How does a small protein grip a surface that mixes charge with grease? This site on adenylate kinase, from a bacterium of the Terrabacteria group, offers arginines and lysines alongside nonpolar side chains and exposed backbone. Any polar group that a binder buries here gives up its water, and that cost has to be repaid.

The target sequence: MMHVILIGPQGSGKGTQSERIRSQLNLTSIATGELFRSAIKDGTELGKQIQLIYDRGELIPDHLTVALVEERIANLAREQERGSPLVGALYDGFPRTYGQADALDRLLADRGEAVTSVIAIDVPRETLMRRLAGRRVCAVCGRVYNVDFDPPTIDAVCDTCRGPVLQRADDTQEAVGKRLDLYELETAPLVERYAEEGILTRVDGDRVIDSVTDAIVAAIQERIPVVATRGR

The starting binder, a 78-residue miniprotein: QKKITKEELYEDFSKLAVIIVVDEDDNDKDYEEIYGEFVNLFKAYGMDQETISKKFQKLILKFKNGEISPEEMFELLL

A model of the two together, with the target as the first chain:
Amino acid sequence: MMHVILIGPQGSGKGTQSERIRSQLNLTSIATGELFRSAIKDGTELGKQIQLIYDRGELIPDHLTVALVEERIANLAREQERGSPLVGALYDGFPRTYGQADALDRLLADRGEAVTSVIAIDVPRETLMRRLAGRRVCAVCGRVYNVDFDPPTIDAVCDTCRGPVLQRADDTQEAVGKRLDLYELETAPLVERYAEEGILTRVDGDRVIDSVTDAIVAAIQERIPVVATRGR
Amino acid sequence: QKKITKEELYEDFSKLAVIIVVDEDDNDKDYEEIYGEFVNLFKAYGMDQETISKKFQKLILKFKNGEISPEEMFELLL
């Protein structure tokens, strides 16, 4: 089973590239935000534990995040046994810490597997700031727009529900700058780890979408042992 | 007549609050879903949507930063 990690800050295009890469390479998404949401809404055992810890005012421990990821990987393996064409997972937002990276490595090693490739999407800070400052949201339905590259058809009016389209309070330059500073501080050790392991590829994310997708796909395919049976 | 009680409203609010806190990626698709659920929940309690939206946008950053508790955010929304 193939395991690919995407690393990139908000505004890097990580979400867009995740969708495109998953479609082209038959990968499922492992995104921690979605895993938390599903567990809590469905009332699973892990979701109940997370809710109880939160209700007590405690921080959610890393081992619960890792347990959600392990559960998702186990479900993927069962889907493959039942004939799913999925060949692996694309990790978005996990791991975020050195400890989570250690836990993922152990989890995969217990299955005879490893992280195949890590893609760091590099975008200049100025471009990230502009992309995030241009974000707008519908006050009624929450649909997201960007004034520069995905604007509503009628200025400040939602295409879906005709509600007002406004800037989020946390998309000011000051708020965005703080988030990007924290992201860089938290992510640098992780990037260095994967670079030392020789599985990191840096991709220029300040290019047209198709070029970024092509670069990511090429980097992933370079690390897959190819025993091609096509035309042989 | 309201179809949900204040206690039922808080219970569902608490689930959304946990999701907001644990979702560090804050991607646009997740934001759209969470925002919509939030607005629909308080509308079902009988609040005006424009009021909910203004309060949510004012309070969400403070909540995510830990400056206000889930209980404080809930009371300020009402």
């Amino acid at each position: 089973m193939m395991h690919v990690i995407l690393i990139g800050p908000q505004g890097s295009g990580k979400g867009t590239q995740s969708e495109r890469i998953r479609s082209q390479l038959n990968l499922t998404s492992i995104a921690t935000g979605e895993l938390f949401r599903s567990a809590i809404k469905d009332g699973t055992e892990l979701g109940k534990q997370i809710q109880l810890i939160y209700d007590r005012g405690e921080l959610i421990p890393d081992h619960l995040t890792v347990a959600l990821v392990e559960e998702r990987i186990a479900n993927l393996a069962r889907e493959q046994e039942r004939g799913s064409p999925l060949v692996g997972a694309l990790y978005d937002g996990f791991p975020r810490t050195y400890g989570q990276a250690d836990a993922l490595d152990r989890l995969l090693a217990d299955r005879g597997e490893a992280v195949t490739s890590v893609i760091a999407i590099d975008v200049p800070r100025e471009t990230l700031m502009r992309r995030l400052a241009g974000r707008r949201v519908c006050a009624v339905c929450g649909r997201v727009y960007n004034v520069d590259f995905d604007p509503p058809t009628i200025d400040a009016v939602c295409d879906t529900c005709r509600g007002p389209v406004l800037q989020r309070a946390d998309d000011t330059q000051e708020a965005v700058g703080k988030r990007l500073d924290l992201y860089e501080l938290e992510t640098a050790p992780l990037v260095e780890r994967y670079a030392e392991e020789g599985i990191l590829t840096r991709v220029d994310g300040d290019r047209v979408i198709d070029s970024v997708t092509d670069a990511i796909v090429a980097a992933i395919q370079e690390r897959i042992p190819v025993v091609a049976t096509r035309g042989r | 007549q309201k179809k949900i009680t204040k206690e039922e409203l808080y219970e569902d609010f608490s689930k959304l609050a946990v999701i907001i806190v644990v979702d560090e990626d804050d991607n646009d698709k997740d934001y759209e879903e969470i925002y919509g659920e939030f607005v629909n929940l308080f509308k079902a309690y009988g609040m005006d949507q424009e009021t909910i939206s203004k309060k949510f946008q004012k309070l969400i950053l403070k909540f995510k930063n830990g400056e206000i508790s889930p209980e404080e955010m809930f009371e300020l929304l009402l």

All structures and binding outcomes here are computed, not measured. Each candidate mutates the baseline, the best binder so far, and is compared with it.

## Candidate 1: Glu32→Gln

Problem: Glu32, in the binder's second helix, lies against the target's Arg143 and Val144 and hydrogen-bonds to the Val144 backbone. What does Glu32→Gln do by keeping the shape and removing the charge?

Solution: Predicted affinity is lower, and the baseline stays. The complex cannot be modelled reliably, so there are no new contacts to read. The carboxylate may be the better partner for that backbone.

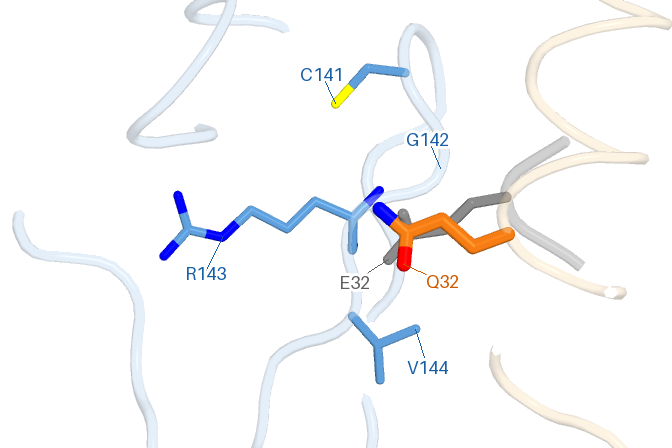
Binder Glu32→Gln beside target Gly142, Arg143 and Val144, with the old side chain gray, the new one orange and target residues blue. Each close-up shows one of several predicted models, with close polar atoms joined by dashes; some don't hold up in repeat predictions, and the text doesn't count them.

## Candidate 2: Ile19→Thr

Problem: Ile19, in the binder's first helix, rests against the target's Arg37, Ile40 and Lys41. How does Ile19→Thr, smaller and bearing a hydroxyl, fare?

Solution: It gives lower predicted affinity and is dropped. No dependable binding arrangement emerges. Threonine probably offers too little nonpolar surface to Ile40 and the carbon stems of the two basic residues.

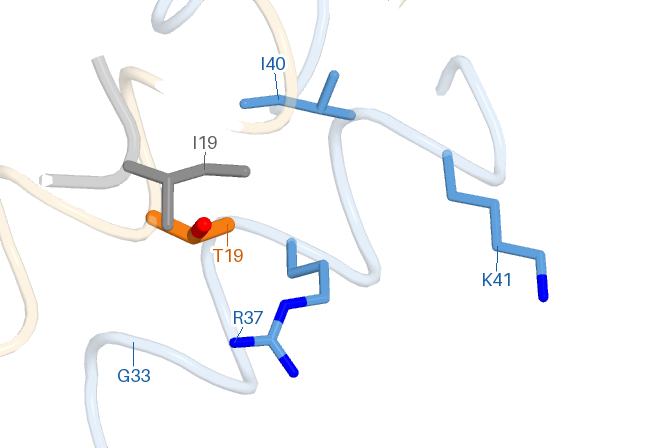
Binder Ile19→Thr with target Arg37, Ile40 and Lys41.

## Candidate 3: Val22→Phe

Problem: Val22, in the same helix, touches the target's Phe36. What happens when Val22→Phe offers that ring an aromatic partner?

Solution: Predicted affinity is lower, so valine stays. The binder's placement is again uncertain. A plausible reading is that the ring needs more room than this spot has.

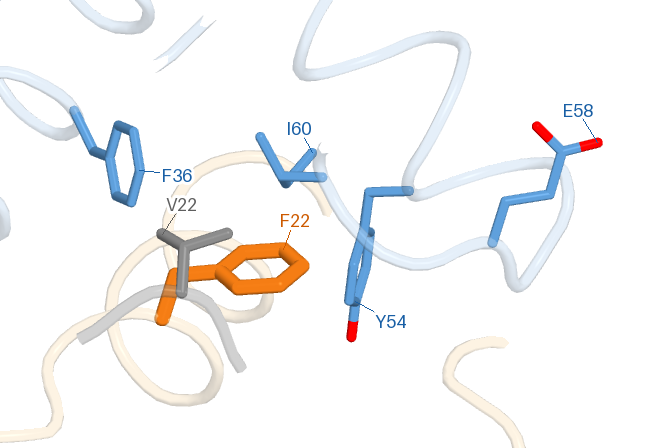
Binder Val22→Phe with target Phe36, Tyr54 and Ile60.

## Candidate 4: Gln57→Phe

Problem: Gln57, in the binder's third helix, only grazes the target's Val137, Ala139, Leu166, Gln167 and Ala169. What does Gln57→Phe make of this position?

Solution: Predicted affinity is higher, and this becomes the baseline. The ring settles against Val137 and Leu166, probably covering a nonpolar patch that glutamine leaves unused. Elsewhere, the binder's Asp26 gains a salt bridge to the target's Arg135.

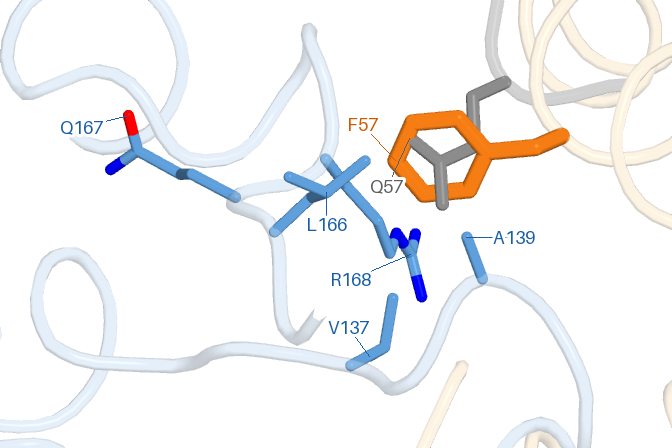
Binder Gln57→Phe with target Val137, Ala139 and Leu166.

## Candidate 5: Ser53→Met

Problem: In the current baseline, third-helix Ser53 touches the target's Val140 and hydrogen-bonds to its backbone. What follows from the longer, nonpolar side chain of Ser53→Met?

Solution: Predicted affinity is about the same, and serine is retained. Methionine loses the hydrogen bond and leans on the target's Ala139, while the binder's Glu50 picks up Val140. Gains and losses seem to cancel.

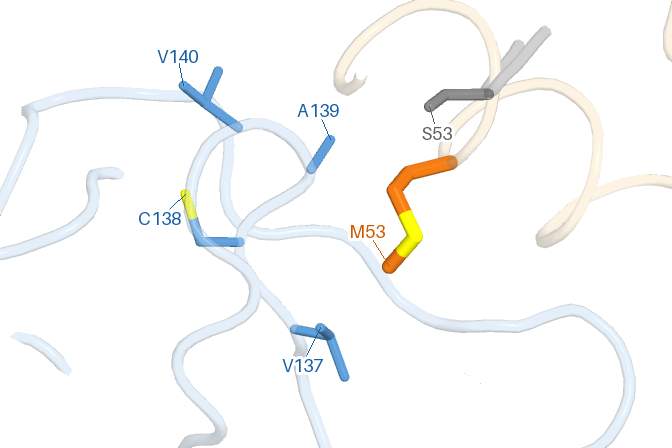
Binder Ser53→Met with target Ala139 and Val140.

## Candidate 6: Asp30→Leu

Problem: Asp30, in the binder's second helix, forms a salt bridge with the target's Arg37. How does Asp30→Leu, which removes that charge, compare?

Solution: Leucine brings higher predicted affinity and joins the baseline. It lies against the target's Gly33 and Arg37. The binder's Asp23 also loses its bridge to Arg37, but its Glu37 gains one. The likely lesson is that an arginine can take nonpolar contact along its stem while another acid meets its charged tip.

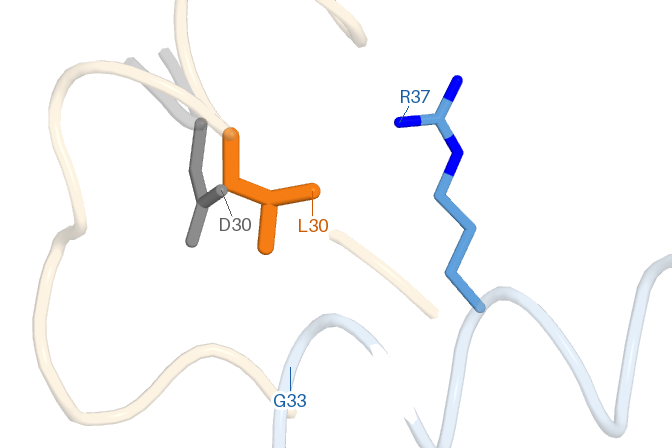
Binder Asp30→Leu with target Gly33 and Arg37.

## Candidate 7: Glu32→Gln

Problem: The binder's Glu32 still touches the target's Arg143 and Val144 and bonds to the Val144 backbone. How does Glu32→Gln fare now that Phe57 and Leu30 are in place?

Solution: Once more predicted affinity is lower, and glutamate stays. This time the contacts can be read: glutamine touches the target's Gly142 and Arg143 but loses Val144 and the hydrogen bond. The binder's neighboring Tyr31 also slips off Val137 and Gly142, suggesting that the bond steadies this stretch of helix.

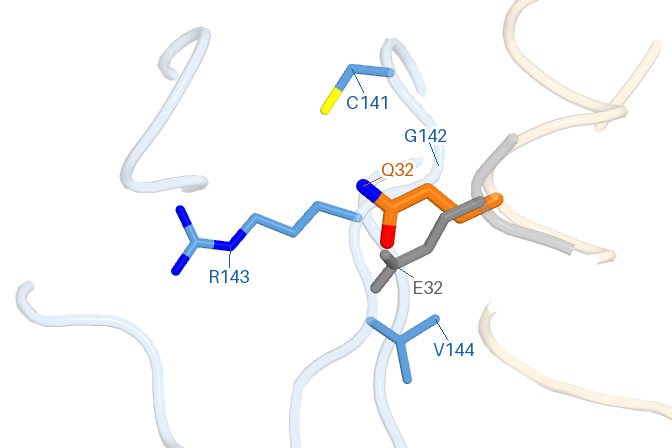
Binder Glu32→Gln with target Gly142, Arg143 and Val144.

## Candidate 8: Tyr31→Trp

Problem: Tyr31, in the binder's second helix, sits against the target's Val137, Gly142 and Val144. What does the larger ring system of Tyr31→Trp do here?

Solution: The result is higher predicted affinity, and tryptophan is carried forward. It keeps Val137 and Gly142, trades Val144 for Arg168, and hydrogen-bonds to the Gly142 backbone. The indole probably suits the spot by pairing a broad face with an NH donor.

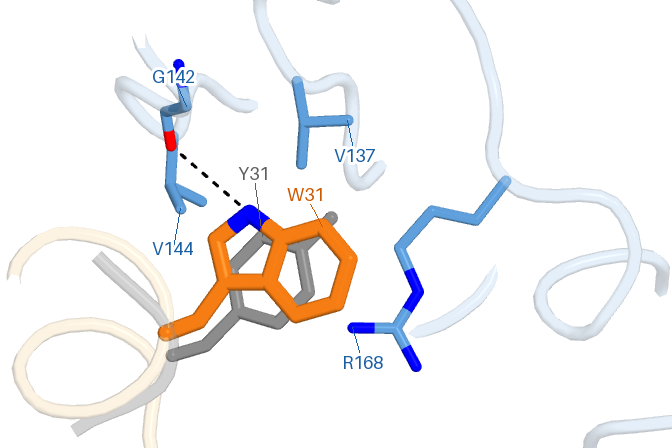
Binder Tyr31→Trp with target Val137, Gly142, Val144 and Arg168.

## Candidate 9: Tyr35→Phe

Problem: One turn along, the binder's Tyr35 touches the target's Ala139, Cys141 and Gly142 and hydrogen-bonds to the Ala139 backbone. What is the effect of deleting its hydroxyl with Tyr35→Phe?

Solution: Predicted affinity is lower, so tyrosine remains. Phenylalanine touches the same residues but cannot make the hydrogen bond. That bond is the likeliest cause, though some contacts shift elsewhere too.

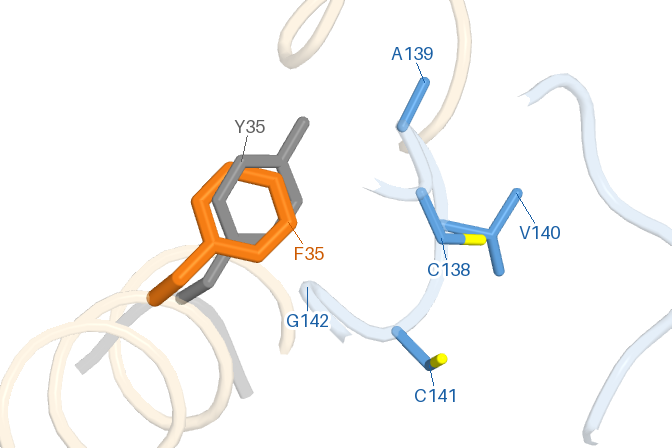
Binder Tyr35→Phe with target Ala139, Cys141 and Gly142.

## Candidate 10: Asp26→Met

Problem: Asp26, in the loop between the binder's first two helices, hydrogen-bonds to the target's Gln10 and forms salt bridges with Arg135 and Arg168. It also sits near the target's like-charged Asp170. How does Asp26→Met change the balance?

Solution: Predicted affinity is far lower, and the mutation is discarded. Methionine merely brushes Gln10, and the polar links are gone. Pairing with the arginines apparently outweighs any repulsion from Asp170. Unlike leucine at position 30, this nonpolar replacement finds little to lie against.

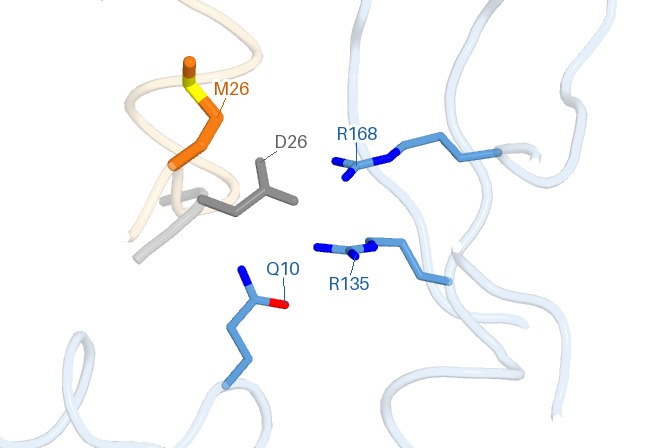
Binder Asp26→Met with target Gln10, Arg135 and Arg168.

## Candidate 11: Ile19→Asp/Phe57→Ile

Problem: The binder's Ile19 now touches the target's Arg37 and Lys41, and its Phe57 covers Val137, Ala139, Leu166 and Arg168. Ile19→Asp/Phe57→Ile puts an acid by the basic pair and a smaller hydrophobe on the patch. What is the net effect?

Solution: The pair gives far lower predicted affinity, and neither mutation is kept. With no trustworthy model of the complex, and two changes at once, the blame cannot be assigned. Aspartate may be costly to bury, and isoleucine may cover less than the ring.

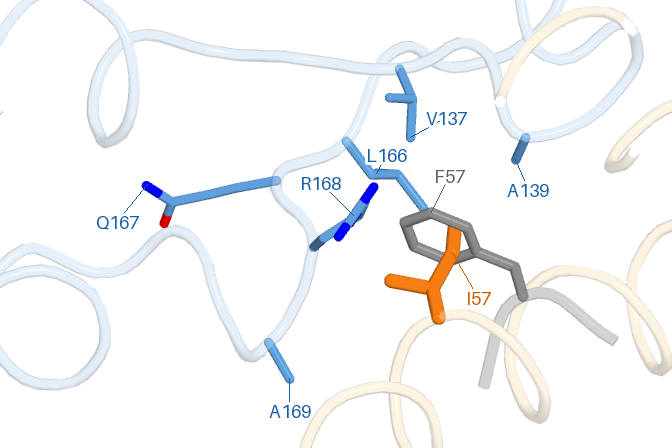
Binder Phe57→Ile, one of the two mutations, with target Val137, Ala139, Leu166 and Arg168.

## Candidate 12: Ile19→Met

Problem: The binder's Ile19 still leans on the target's Arg37 and Lys41. How does the unbranched, flexible side chain of Ile19→Met compare?

Solution: Predicted affinity is essentially unchanged, and the baseline keeps isoleucine. Methionine touches both residues and Ile40 as well, while the binder's Glu33 loses a salt bridge to Arg37. The position seems to accept more than one sizeable nonpolar shape.

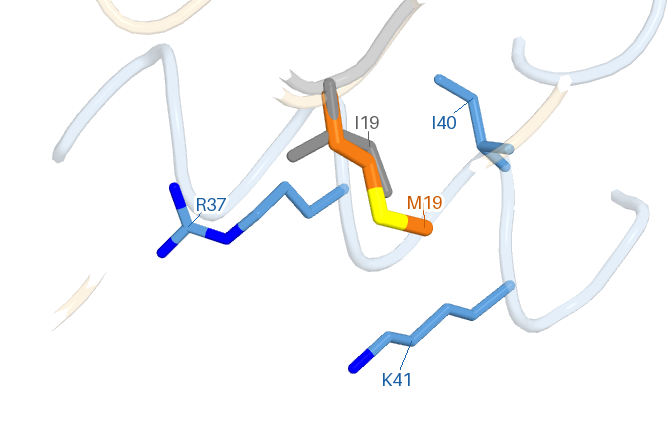
Binder Ile19→Met with target Arg37, Ile40 and Lys41.

## Candidate 13: Phe57→Met/Leu61→Met

Problem: In the binder's third helix, Phe57 covers the target's Val137, Ala139, Leu166 and Arg168, and Leu61 touches Arg168 and Ala169. What comes of Phe57→Met/Leu61→Met?

Solution: Together they leave predicted affinity about level, and the baseline stands. Met57 keeps Val137, Ala139 and Leu166, and Met61 meets Arg168 and Asp170. Nonpolar cover may matter more than aromaticity at position 57, although neither mutation is tested alone.

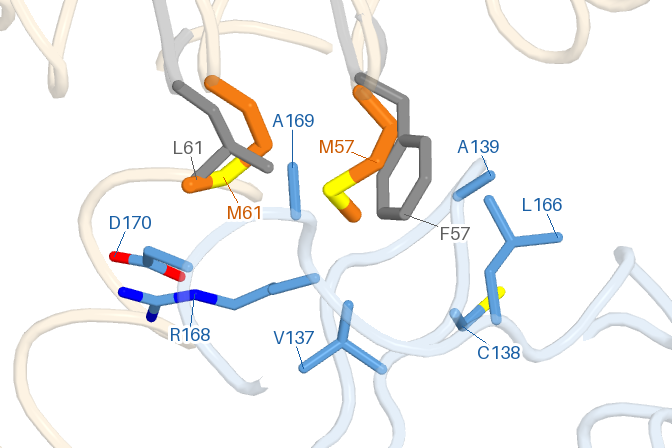
Binder Phe57→Met/Leu61→Met with target Val137, Ala139, Leu166, Arg168 and Asp170.

## Candidate 14: Phe57→Gln

Problem: The binder's Phe57 holds the same contacts, centered on the target's Val137 and Leu166. With Leu30 and Trp31 now present, what does Phe57→Gln do?

Solution: Restoring glutamine gives lower predicted affinity, so phenylalanine stays. The amide only skims Ala139 and Leu166. This mirrors candidate 4 and supports the inference that the patch rewards a substantial hydrophobe.

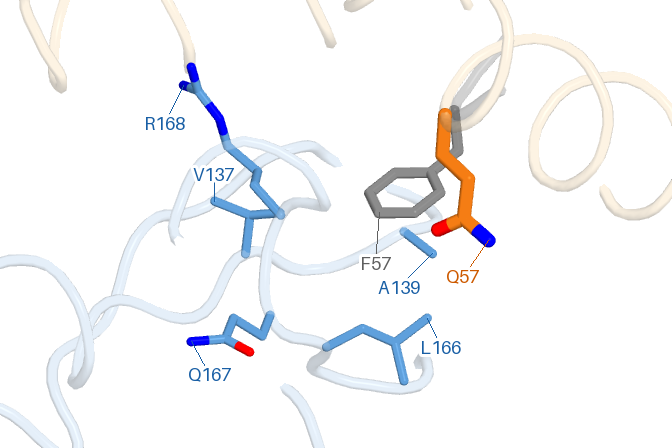
Binder Phe57→Gln with target Val137, Ala139 and Leu166.

## Candidate 15: Ile19→Gln

Problem: Ile19→Gln puts a neutral amide where the binder's isoleucine meets the target's Arg37 and Lys41. How does a polar side chain of about methionine's length fare?

Solution: Predicted affinity is far lower, and isoleucine is retained. The prediction yields no credible docking to inspect. Since methionine is tolerated, while threonine, glutamine and the aspartate-containing pair all lose ground, polarity is the probable liability.

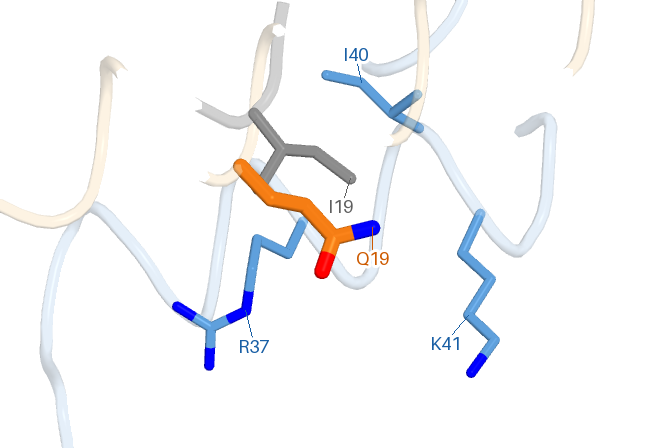
Binder Ile19→Gln with target Arg37, Ile40 and Lys41.

## Candidate 16: Val22→Ala/Glu24→Gln

Problem: The binder's Val22 touches the target's Phe36, and Glu24, in the following loop, lies against the target's Arg96 in a salt bridge. Val22→Ala/Glu24→Gln shrinks one and neutralizes the other. What results?

Solution: Predicted affinity is higher, and both mutations enter the baseline. Ala22 still touches Phe36, and Gln24 stays against Arg96 with a hydrogen bond in place of the salt bridge. Alanine might ease a tight fit, or glutamine might relieve crowding of charge in an acidic loop. The contacts do not settle which mutation helps.

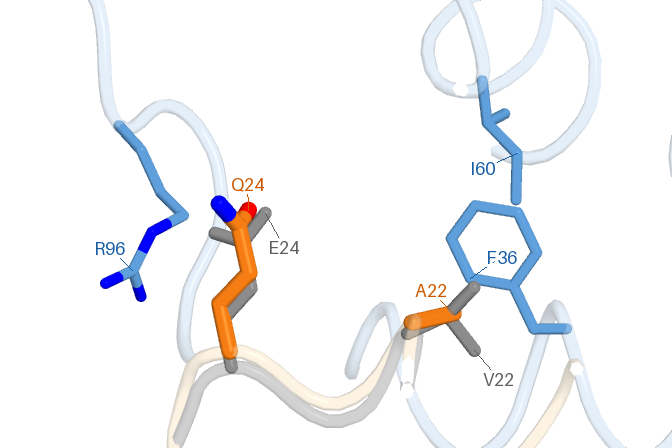
Binder Val22→Ala/Glu24→Gln with target Phe36 and Arg96.

## What the predictions favor

The best design is candidate 16, which carries Val22→Ala/Glu24→Gln/Asp30→Leu/Tyr31→Trp/Gln57→Phe. Its predicted affinity is far higher than that of the starting binder, and its interface is modelled with confidence.

The final sequence: QKKITKEELYEDFSKLAVIIVADQDDNDKLWEEIYGEFVNLFKAYGMDQETISKKFFKLILKFKNGEISPEEMFELLL

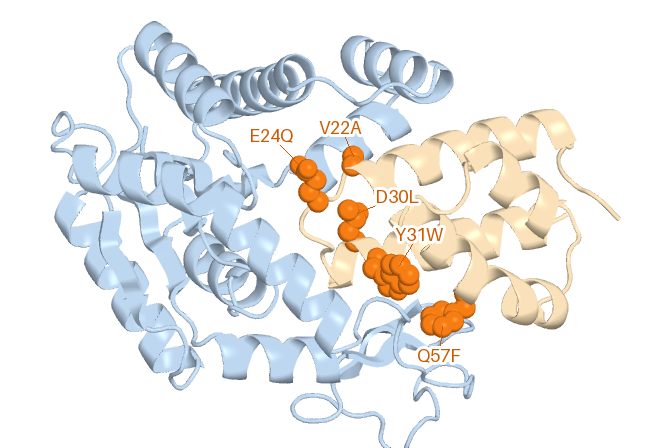
The final complex, with the target pale blue, the binder pale orange and the side chains that differ from the start as orange spheres.

The predictions favor nonpolar side chains at three binder positions: isoleucine or methionine at 19, against the target's Arg37, Ile40 and Lys41; leucine at 30, against Gly33 and Arg37; and phenylalanine, or perhaps methionine, at 57, over Val137 and Leu166. Position 22, facing the target's Phe36, appears to suit a small residue, though alanine is tested only together with Gln24.

They also favor specific polar links. The binder's Trp31, Glu32 and Tyr35 hydrogen-bond to the target's backbone at Gly142, Val144 and Ala139 respectively, and its Asp26 pairs with Arg135 and Arg168. Position 53 accepts serine or methionine, and the first helix's contacts with the target's Gln51, Tyr54 and Asp55 persist but are untested.

On this evidence, a binder should avoid polar residues at 19, glutamine at 57, a bulky ring at 22, and the loss of the charge at 26 or 32 or the hydroxyl at 35.